Swapping side chains on a nanobody against a dTDP-4-dehydrorhamnose 3,5-epimerase family protein

The target, a dTDP-4-dehydrorhamnose 3,5-epimerase family protein from Bacteroidales: MDKITTIEGVSLSPLKQFVDERGAVFHVFRKLPDISQVEEVYISKVNFGVIKGWKKHSIMTQRFTVPYGAMEIVLFDDRNDSKTKGMFNRILLNDHDSYKQLIVPPNVWYAFRALSKEYSLLLNVADLIHDPKESEILPINTHLISYTWANIK

The starting nanobody, numbered sequentially like the target: DVQLVESGGGSVQAGGSLRLSCAASGRGFSVRNMAWFRQAPGKEREFVVAINLGSGSASYADSVKGRFTISVDNAKDTVYLQMNSLKPEDTAVYYCAAVVRFLSTGIHRKYWGLGTQVTVSS

Here is the predicted structure of the unmutated complex.
Amino acid sequence: MDKITTIEGVSLSPLKQFVDERGAVFHVFRKLPDISQVEEVYISKVNFGVIKGWKKHSIMTQRFTVPYGAMEIVLFDDRNDSKTKGMFNRILLNDHDSYKQLIVPPNVWYAFRALSKEYSLLLNVADLIHDPKESEILPINTHLISYTWANIK
Amino acid sequence: DVQLVESGGGSVQAGGSLRLSCAASGRGFSVRNMAWFRQAPGKEREFVVAINLGSGSASYADSVKGRFTISVDNAKDTVYLQMNSLKPEDTAVYYCAAVVRFLSTGIHRKYWGLGTQVTVSS
């Protein structure tokens, strides 16, 4: 049984959507005191039901938003001095009733799965240019991170 | 509040060595990771090395592997970057970064130093 909680240091920030008869404007970034530098912004396109992860950054702070579709985002805490060590954080983000920015601090594992057809988009506002030597990767089926991915209904 | 104090920059001929240091000071936090980045004129800031202060595990950019060595003094929240076999392409401003965890809130935050110039002449 997975232990689900809000992991220490993880937070959600509101983001605005302005909708009218022509469409909508989605905010994707709001300047905060702790993100005075934005170094890289990219979109991960994820096909329905596909899981990407596990990945952990040692220095980068990431801000995830789902501007199209819906995603299950799962965080895992293996930090030795954390109050939430050994626990998971499950976050559902989408482009309508759960439109928020998820702030993922360094040293926290993450993975995500697209929940809507045909694909979903995850936008990452990163405070560091991506470098493979700054991150670690584990297979999604690793025994080191035992998360149960429920069937999509 | 957290402050990063860098030192050790300067000028050296190709093939020479320099040692940079970066100390994190303040109260109410623990330092989790420290890293060095560099930026040459007209170029993007690039990753050089990061170290996990708990485990001592370090990861280096390919361009410096074998030439640069990071070490840590956990008692002082200080890291050192020994730069050997320096090349003109190592010329850049070197920035220290630290990821800290605030003890009272558990919030992680990244801090940057002001940078120190390293110049390698041929």

Every structure and outcome here is a computed prediction, not a measurement.

1. Q: In what direction, if any, would S59Y, R101W and H108N move predicted binding? A: Downward, so the starting design remains the baseline. In that design, the binder's Ser59 hydrogen-bonds to the backbone of target Lys133, Arg101 forms a salt bridge with target Glu8, and His108 hydrogen-bonds to target Arg79. The variant has no reliable pose, and any of the three swaps could be responsible.

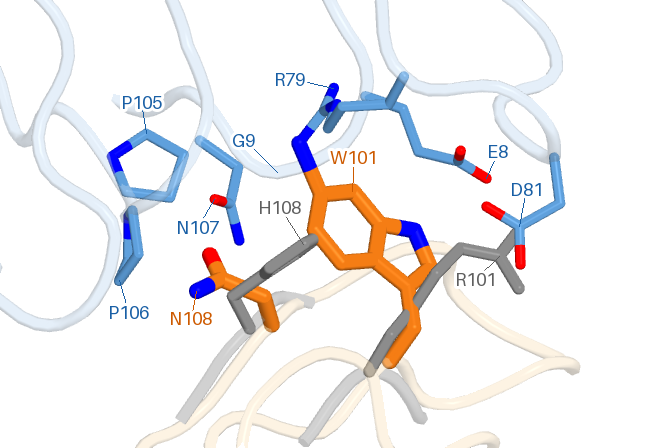
H108N and R101W near target Glu8, Arg79 and Asp81, with old side chains gray, new ones orange and target residues blue. Here and below, any dashes link polar atoms that lie close in one sampled model; some don't hold up in repeat predictions, and the text doesn't count them.

2. Q: True or false: N33S, R109E and K110Y strengthen predicted binding. A: False; it weakens, and the baseline stands. The binder's Asn33 hydrogen-bonds to target Asn107, Arg109 rests against target Asp34, and Lys110 pairs with target Asp127. The new pose is uncertain, but removing two positive charges beside acidic residues plausibly hurts.

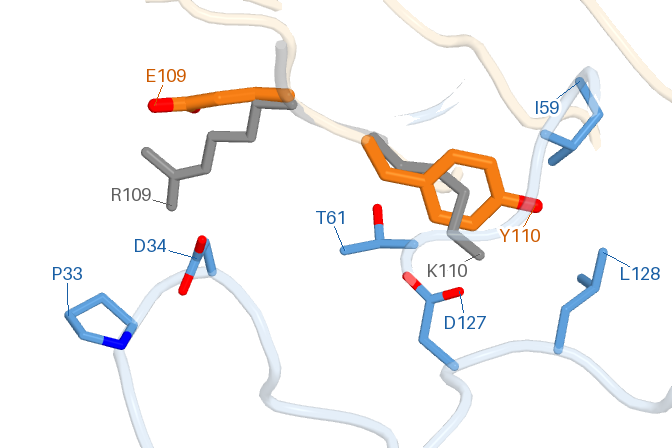
K110Y and R109E near target Asp34 and Asp127, with the variant laid onto the earlier pose.

3. Q: Thinking about R101Y with I107T. Worth it? A: Probably not; binding is predicted to fall. Both swaps are in CDR3, where Ile107 only grazes target Gly9. Tyrosine cannot reproduce Arg101's salt bridge to target Glu8, though without a dependable pose that explanation is a guess.

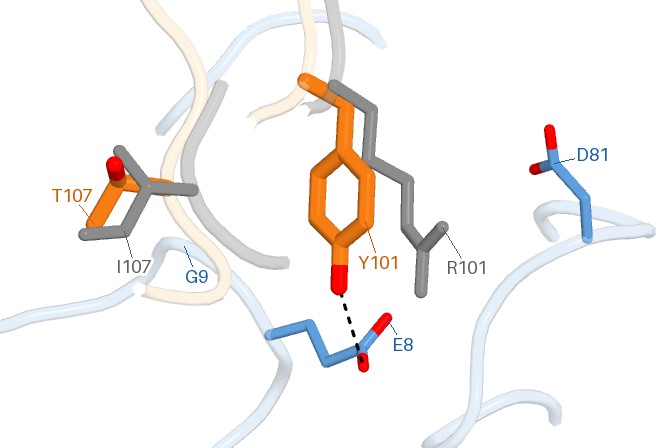
R101Y and I107T beside target Glu8, Gly9 and Asp81.

4. Q: Which way would T105D move predicted binding? A: Downward. The binder's Thr105 just brushes target Glu8, and the variant cannot be placed with confidence. An added negative charge may be unwelcome near that glutamate, but so faint a contact explains little.

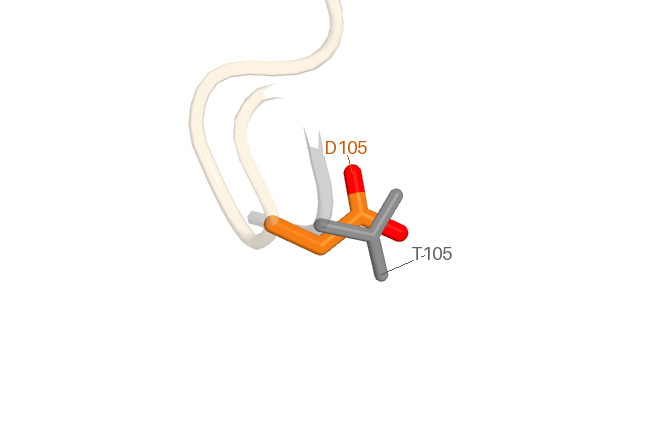
T105D, with no target residue close enough to be drawn.

5. Q: True or false: A35I, S59I and R101K improve predicted binding. A: False; it gets weaker. The binder's Ala35 sits against target Ile59, where a larger side chain might crowd. The other swaps remove Ser59's hydroxyl near target Lys133 and keep a positive charge near target Glu8. No clear pose emerges to separate their effects.

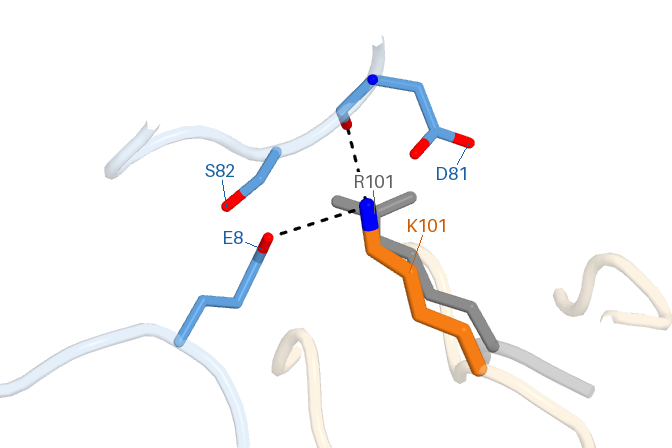
R101K near target Glu8, Asp81 and Ser82.

6. Q: Is H108L worth making? A: Probably not; weaker binding is expected. The binder's His108 packs against target Arg79 and Pro105 and hydrogen-bonds to the arginine. Leucine offers neither a polar group nor a flat ring, which may be why the pose becomes uncertain.

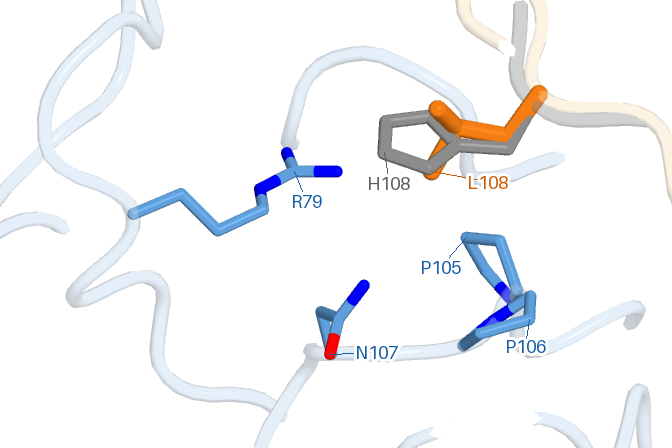
H108L among target Arg79, Pro105, Pro106 and Asn107.

7. Q: Where would N33H, V99H and G106R take predicted binding? A: Down. The binder's Asn33 lies against target Ser58, Val99 against target Ile59 and Pro106, and Gly106 lightly against target Glu8 and Gly9. All three side chains grow, so crowding is possible, but there is no trustworthy pose to confirm it.

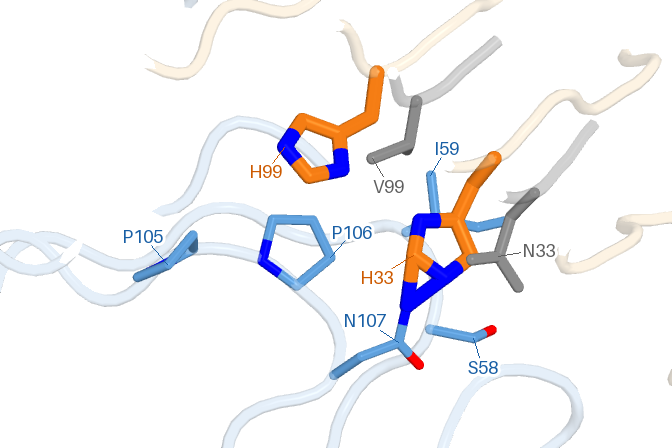
V99H and N33H near target Ser58, Ile59, Pro106 and Asn107.

8. Q: True or false: R32Q, N33T and V99E strengthen predicted binding. A: False; it declines, and the pose is unresolved. Replacing the binder's Arg32 removes a like-charge encounter with target Arg79, but also a salt bridge to target Asp81. Meanwhile, N33T alters the partner of target Asn107, and V99E brings charge to a nonpolar contact, a plausible liability.

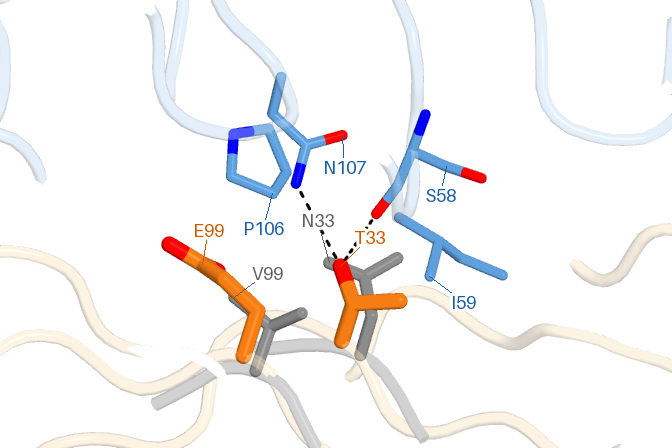
V99E and N33T near target Ile59, Pro106 and Asn107.

9. Q: How about V99I by itself? A: Probably not worth it; binding is predicted to drop, leaving the starting design as the baseline. Isoleucine adds just one carbon, yet the variant finds no convincing pose. The space the binder's Val99 fills beside target Ile59 and Pro106 may already be snug.

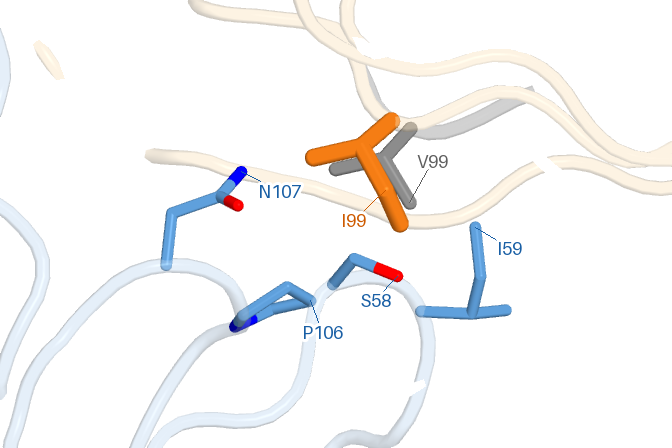
V99I beside target Ile59 and Pro106.

10. Q: In what direction would R32Y, R101K and I107P move predicted binding? A: Sharply upward, and this variant becomes the baseline. In CDR1, Tyr32 trades arginine's salt bridge to target Asp81 for a hydrogen bond to the backbone of target Asn80, and no longer sets a positive charge beside target Arg79. Lys101 hydrogen-bonds to the backbone of target Asp81, where Arg101 paired with target Glu8. Pro107 barely reaches the target but may stiffen CDR3. Elsewhere, the binder's Lys110 gains packing on target Ile59, while Asn33 loses it on target Ser58. No single swap can take the credit, and R101K also appears in the weaker variant 5.

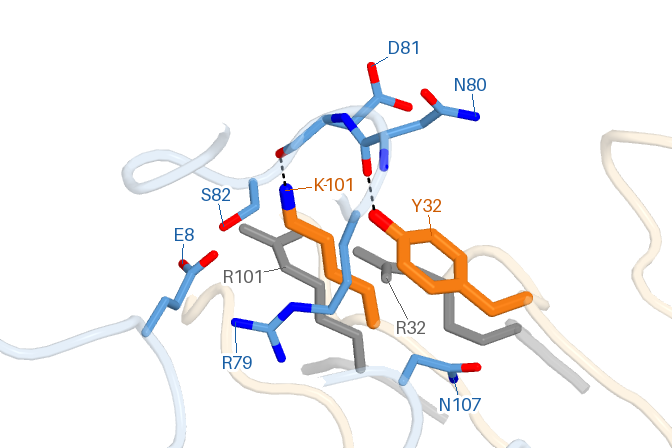
R32Y and R101K near target Glu8, Arg79, Asn80 and Asp81.

11. Q: True or false: G106L strengthens predicted binding. A: False; it gets much weaker. The binder's Gly106 skims target Glu8, whereas leucine makes no lasting contact. Tyr32 gains packing against target Asn107, so the contacts don't explain the loss. Perhaps CDR3 needs a backbone shape that glycine adopts most easily.

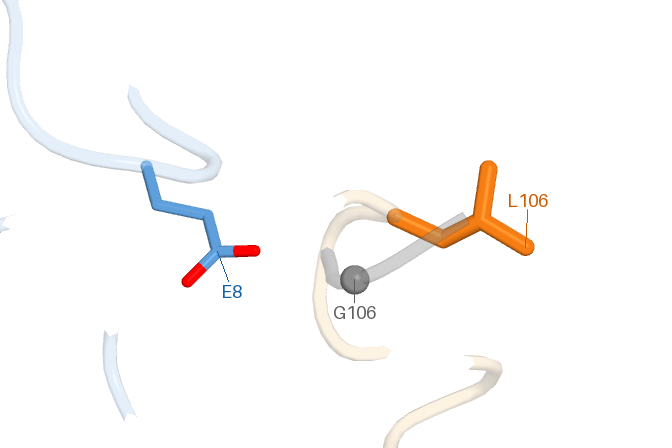
G106L near target Glu8.

12. Q: Thinking about G106T. Worth it? A: Probably not; a large drop in binding is predicted. Threonine also fails to hold a target contact, and the pose shifts. The binder's Asn33 and Phe47 gain hydrogen bonds to target Ser58 and Asp131, but Glu44 leaves target Ile129 and Ser59 loses its bond to target Lys133. Two unlike replacements faring so poorly suggests that glycine itself matters.

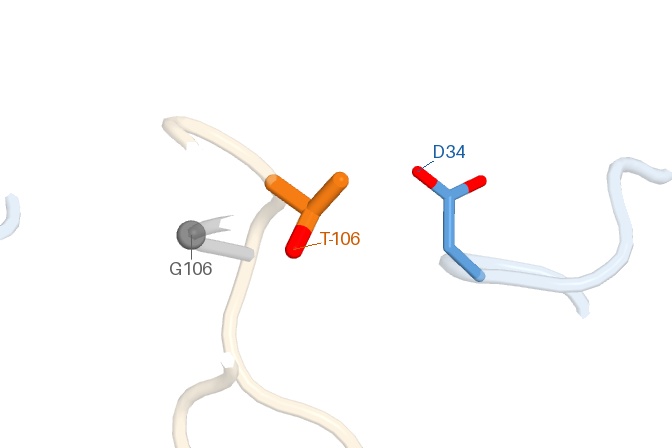
G106T and target Asp34, with the old binder laid onto the new pose.

13. Q: Which way would T105D, G106A and K110Y move predicted binding? A: Steeply downward, with no credible pose. The first two swaps alter the loop that brushes target Glu8. The third removes a well-connected lysine, which hydrogen-bonds to target Thr61 and the Ile59 backbone and forms a salt bridge with target Asp127. Losing either the glycine or the lysine could be costly.

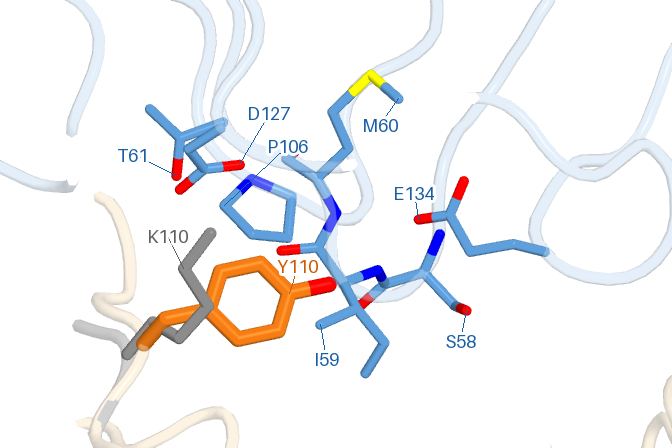
K110Y near target Ile59, Thr61 and Asp127, with the variant laid onto the earlier pose.

14. Q: True or false: N33T with S55D improves predicted binding. A: False; it weakens, and variant 10 remains the baseline. The binder's Thr33 keeps the hydrogen bond to target Asn107 and adds packing on target Ser58 and Ile59. In CDR2, Asp55 grazes target Asn80, where serine had no steady partner. These added contacts don't account for the decline.

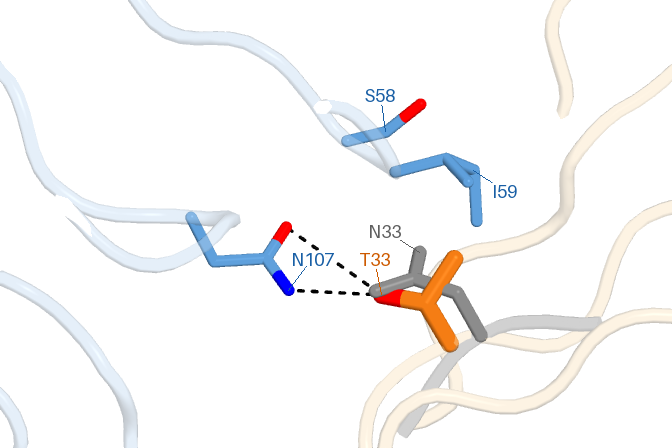
N33T beside target Ser58, Ile59 and Asn107.

15. Q: Is A50V worth making? A: Probably, yes. A gain in binding is predicted, and the swap joins the baseline. In CDR2, Ala50 touches only target Ile59, while valine reaches target Ser58 too, presumably filling spare room. The binder's Tyr32 also picks up packing on target Asn107, although His108 loses its hydrogen bond to target Arg79.

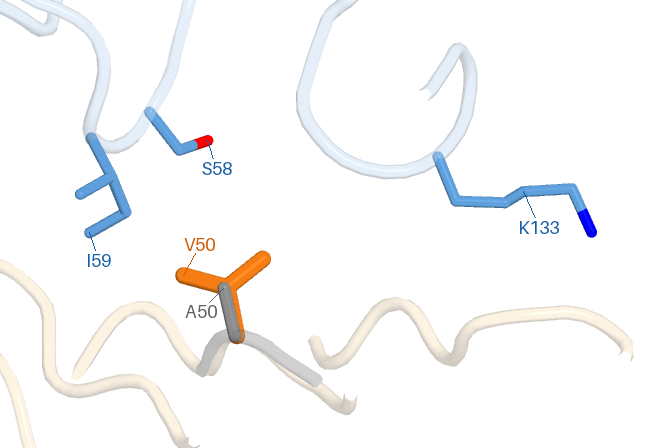
A50V near target Ser58, Ile59 and Lys133.

16. Q: Where would V31I and H108F take predicted binding? A: Upward, and both swaps are carried forward. The binder's residue 31 has no steady target contact before or after. His108 rests only on target Arg79, whereas Phe108 also covers target Glu8 and Ser82. A flat ring can stack against arginine, which might explain why leucine fared differently on the starting design, though V31I could contribute. The binder's Asn33 gains a backbone hydrogen bond from target Ser58, while Val99 leaves target Ile59 and Lys101 loses its bond to target Asp81.

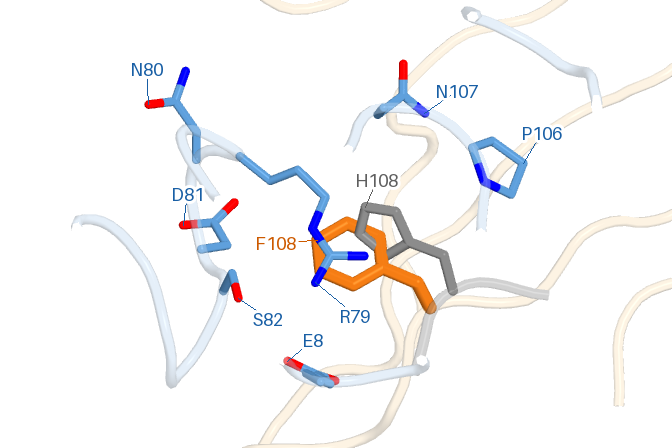
H108F among target Glu8, Arg79 and Ser82.

17. Q: True or false: V50Y strengthens predicted binding. A: False; it falls a long way, and the baseline holds. The binder's Val50 fits against target Ser58 and Ile59, and with tyrosine no dependable pose remains. A space that accepts valine is probably too small for the ring.

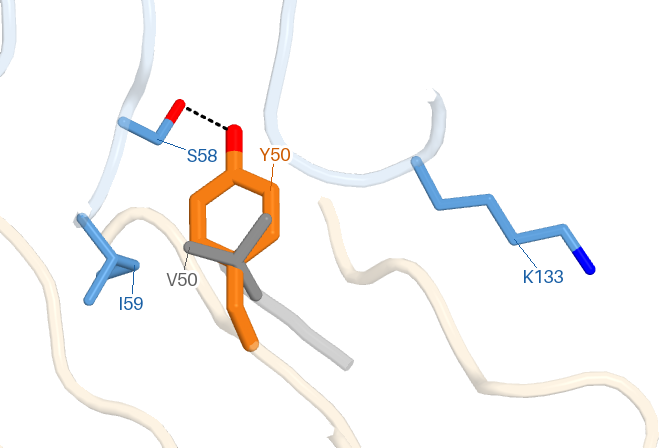
V50Y near target Ser58, Ile59 and Lys133.

The best design overall is variant 16, carrying V31I, R32Y, A50V, R101K, I107P and H108F. It is predicted to bind far better than the start, with a confidently modelled interface.

Its sequence: DVQLVESGGGSVQAGGSLRLSCAASGRGFSIYNMAWFRQAPGKEREFVVVINLGSGSASYADSVKGRFTISVDNAKDTVYLQMNSLKPEDTAVYYCAAVVKFLSTGPFRKYWGLGTQVTVSS

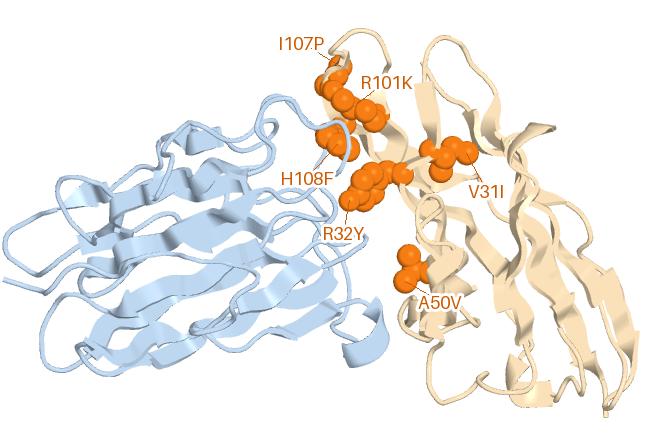
The final complex, with the target pale blue, the binder pale orange and the changed side chains as orange spheres.

So what does this target want? Around its Ser58, Ile59 and Pro106, the predictions favor compact nonpolar binder residues: Ala35, Val50 and Val99. Around its Arg79, the best design uses aromatic rings, Tyr32 and Phe108, though neither swap was tested alone. Its acidic Glu8 and Asp127 pair with the binder's Lys101 and Lys110, and its Ser58 and Asn107 hydrogen-bond to the binder's Asn33.

The framework, never varied here, also carries the interface. The binder's Phe37, Glu44, Phe47 and Trp112 pack along the target stretch from Leu128 to Glu134, while the binder's Asp62 and CDR2 Ser59 hold target Lys133.

On the binder, the predictions favor keeping Gly106 and avoiding anything bulkier than valine at 50 or 99. They also argue against leucine at 108, aspartate at 105 and, less directly, giving up the positive charges at 101 and 110.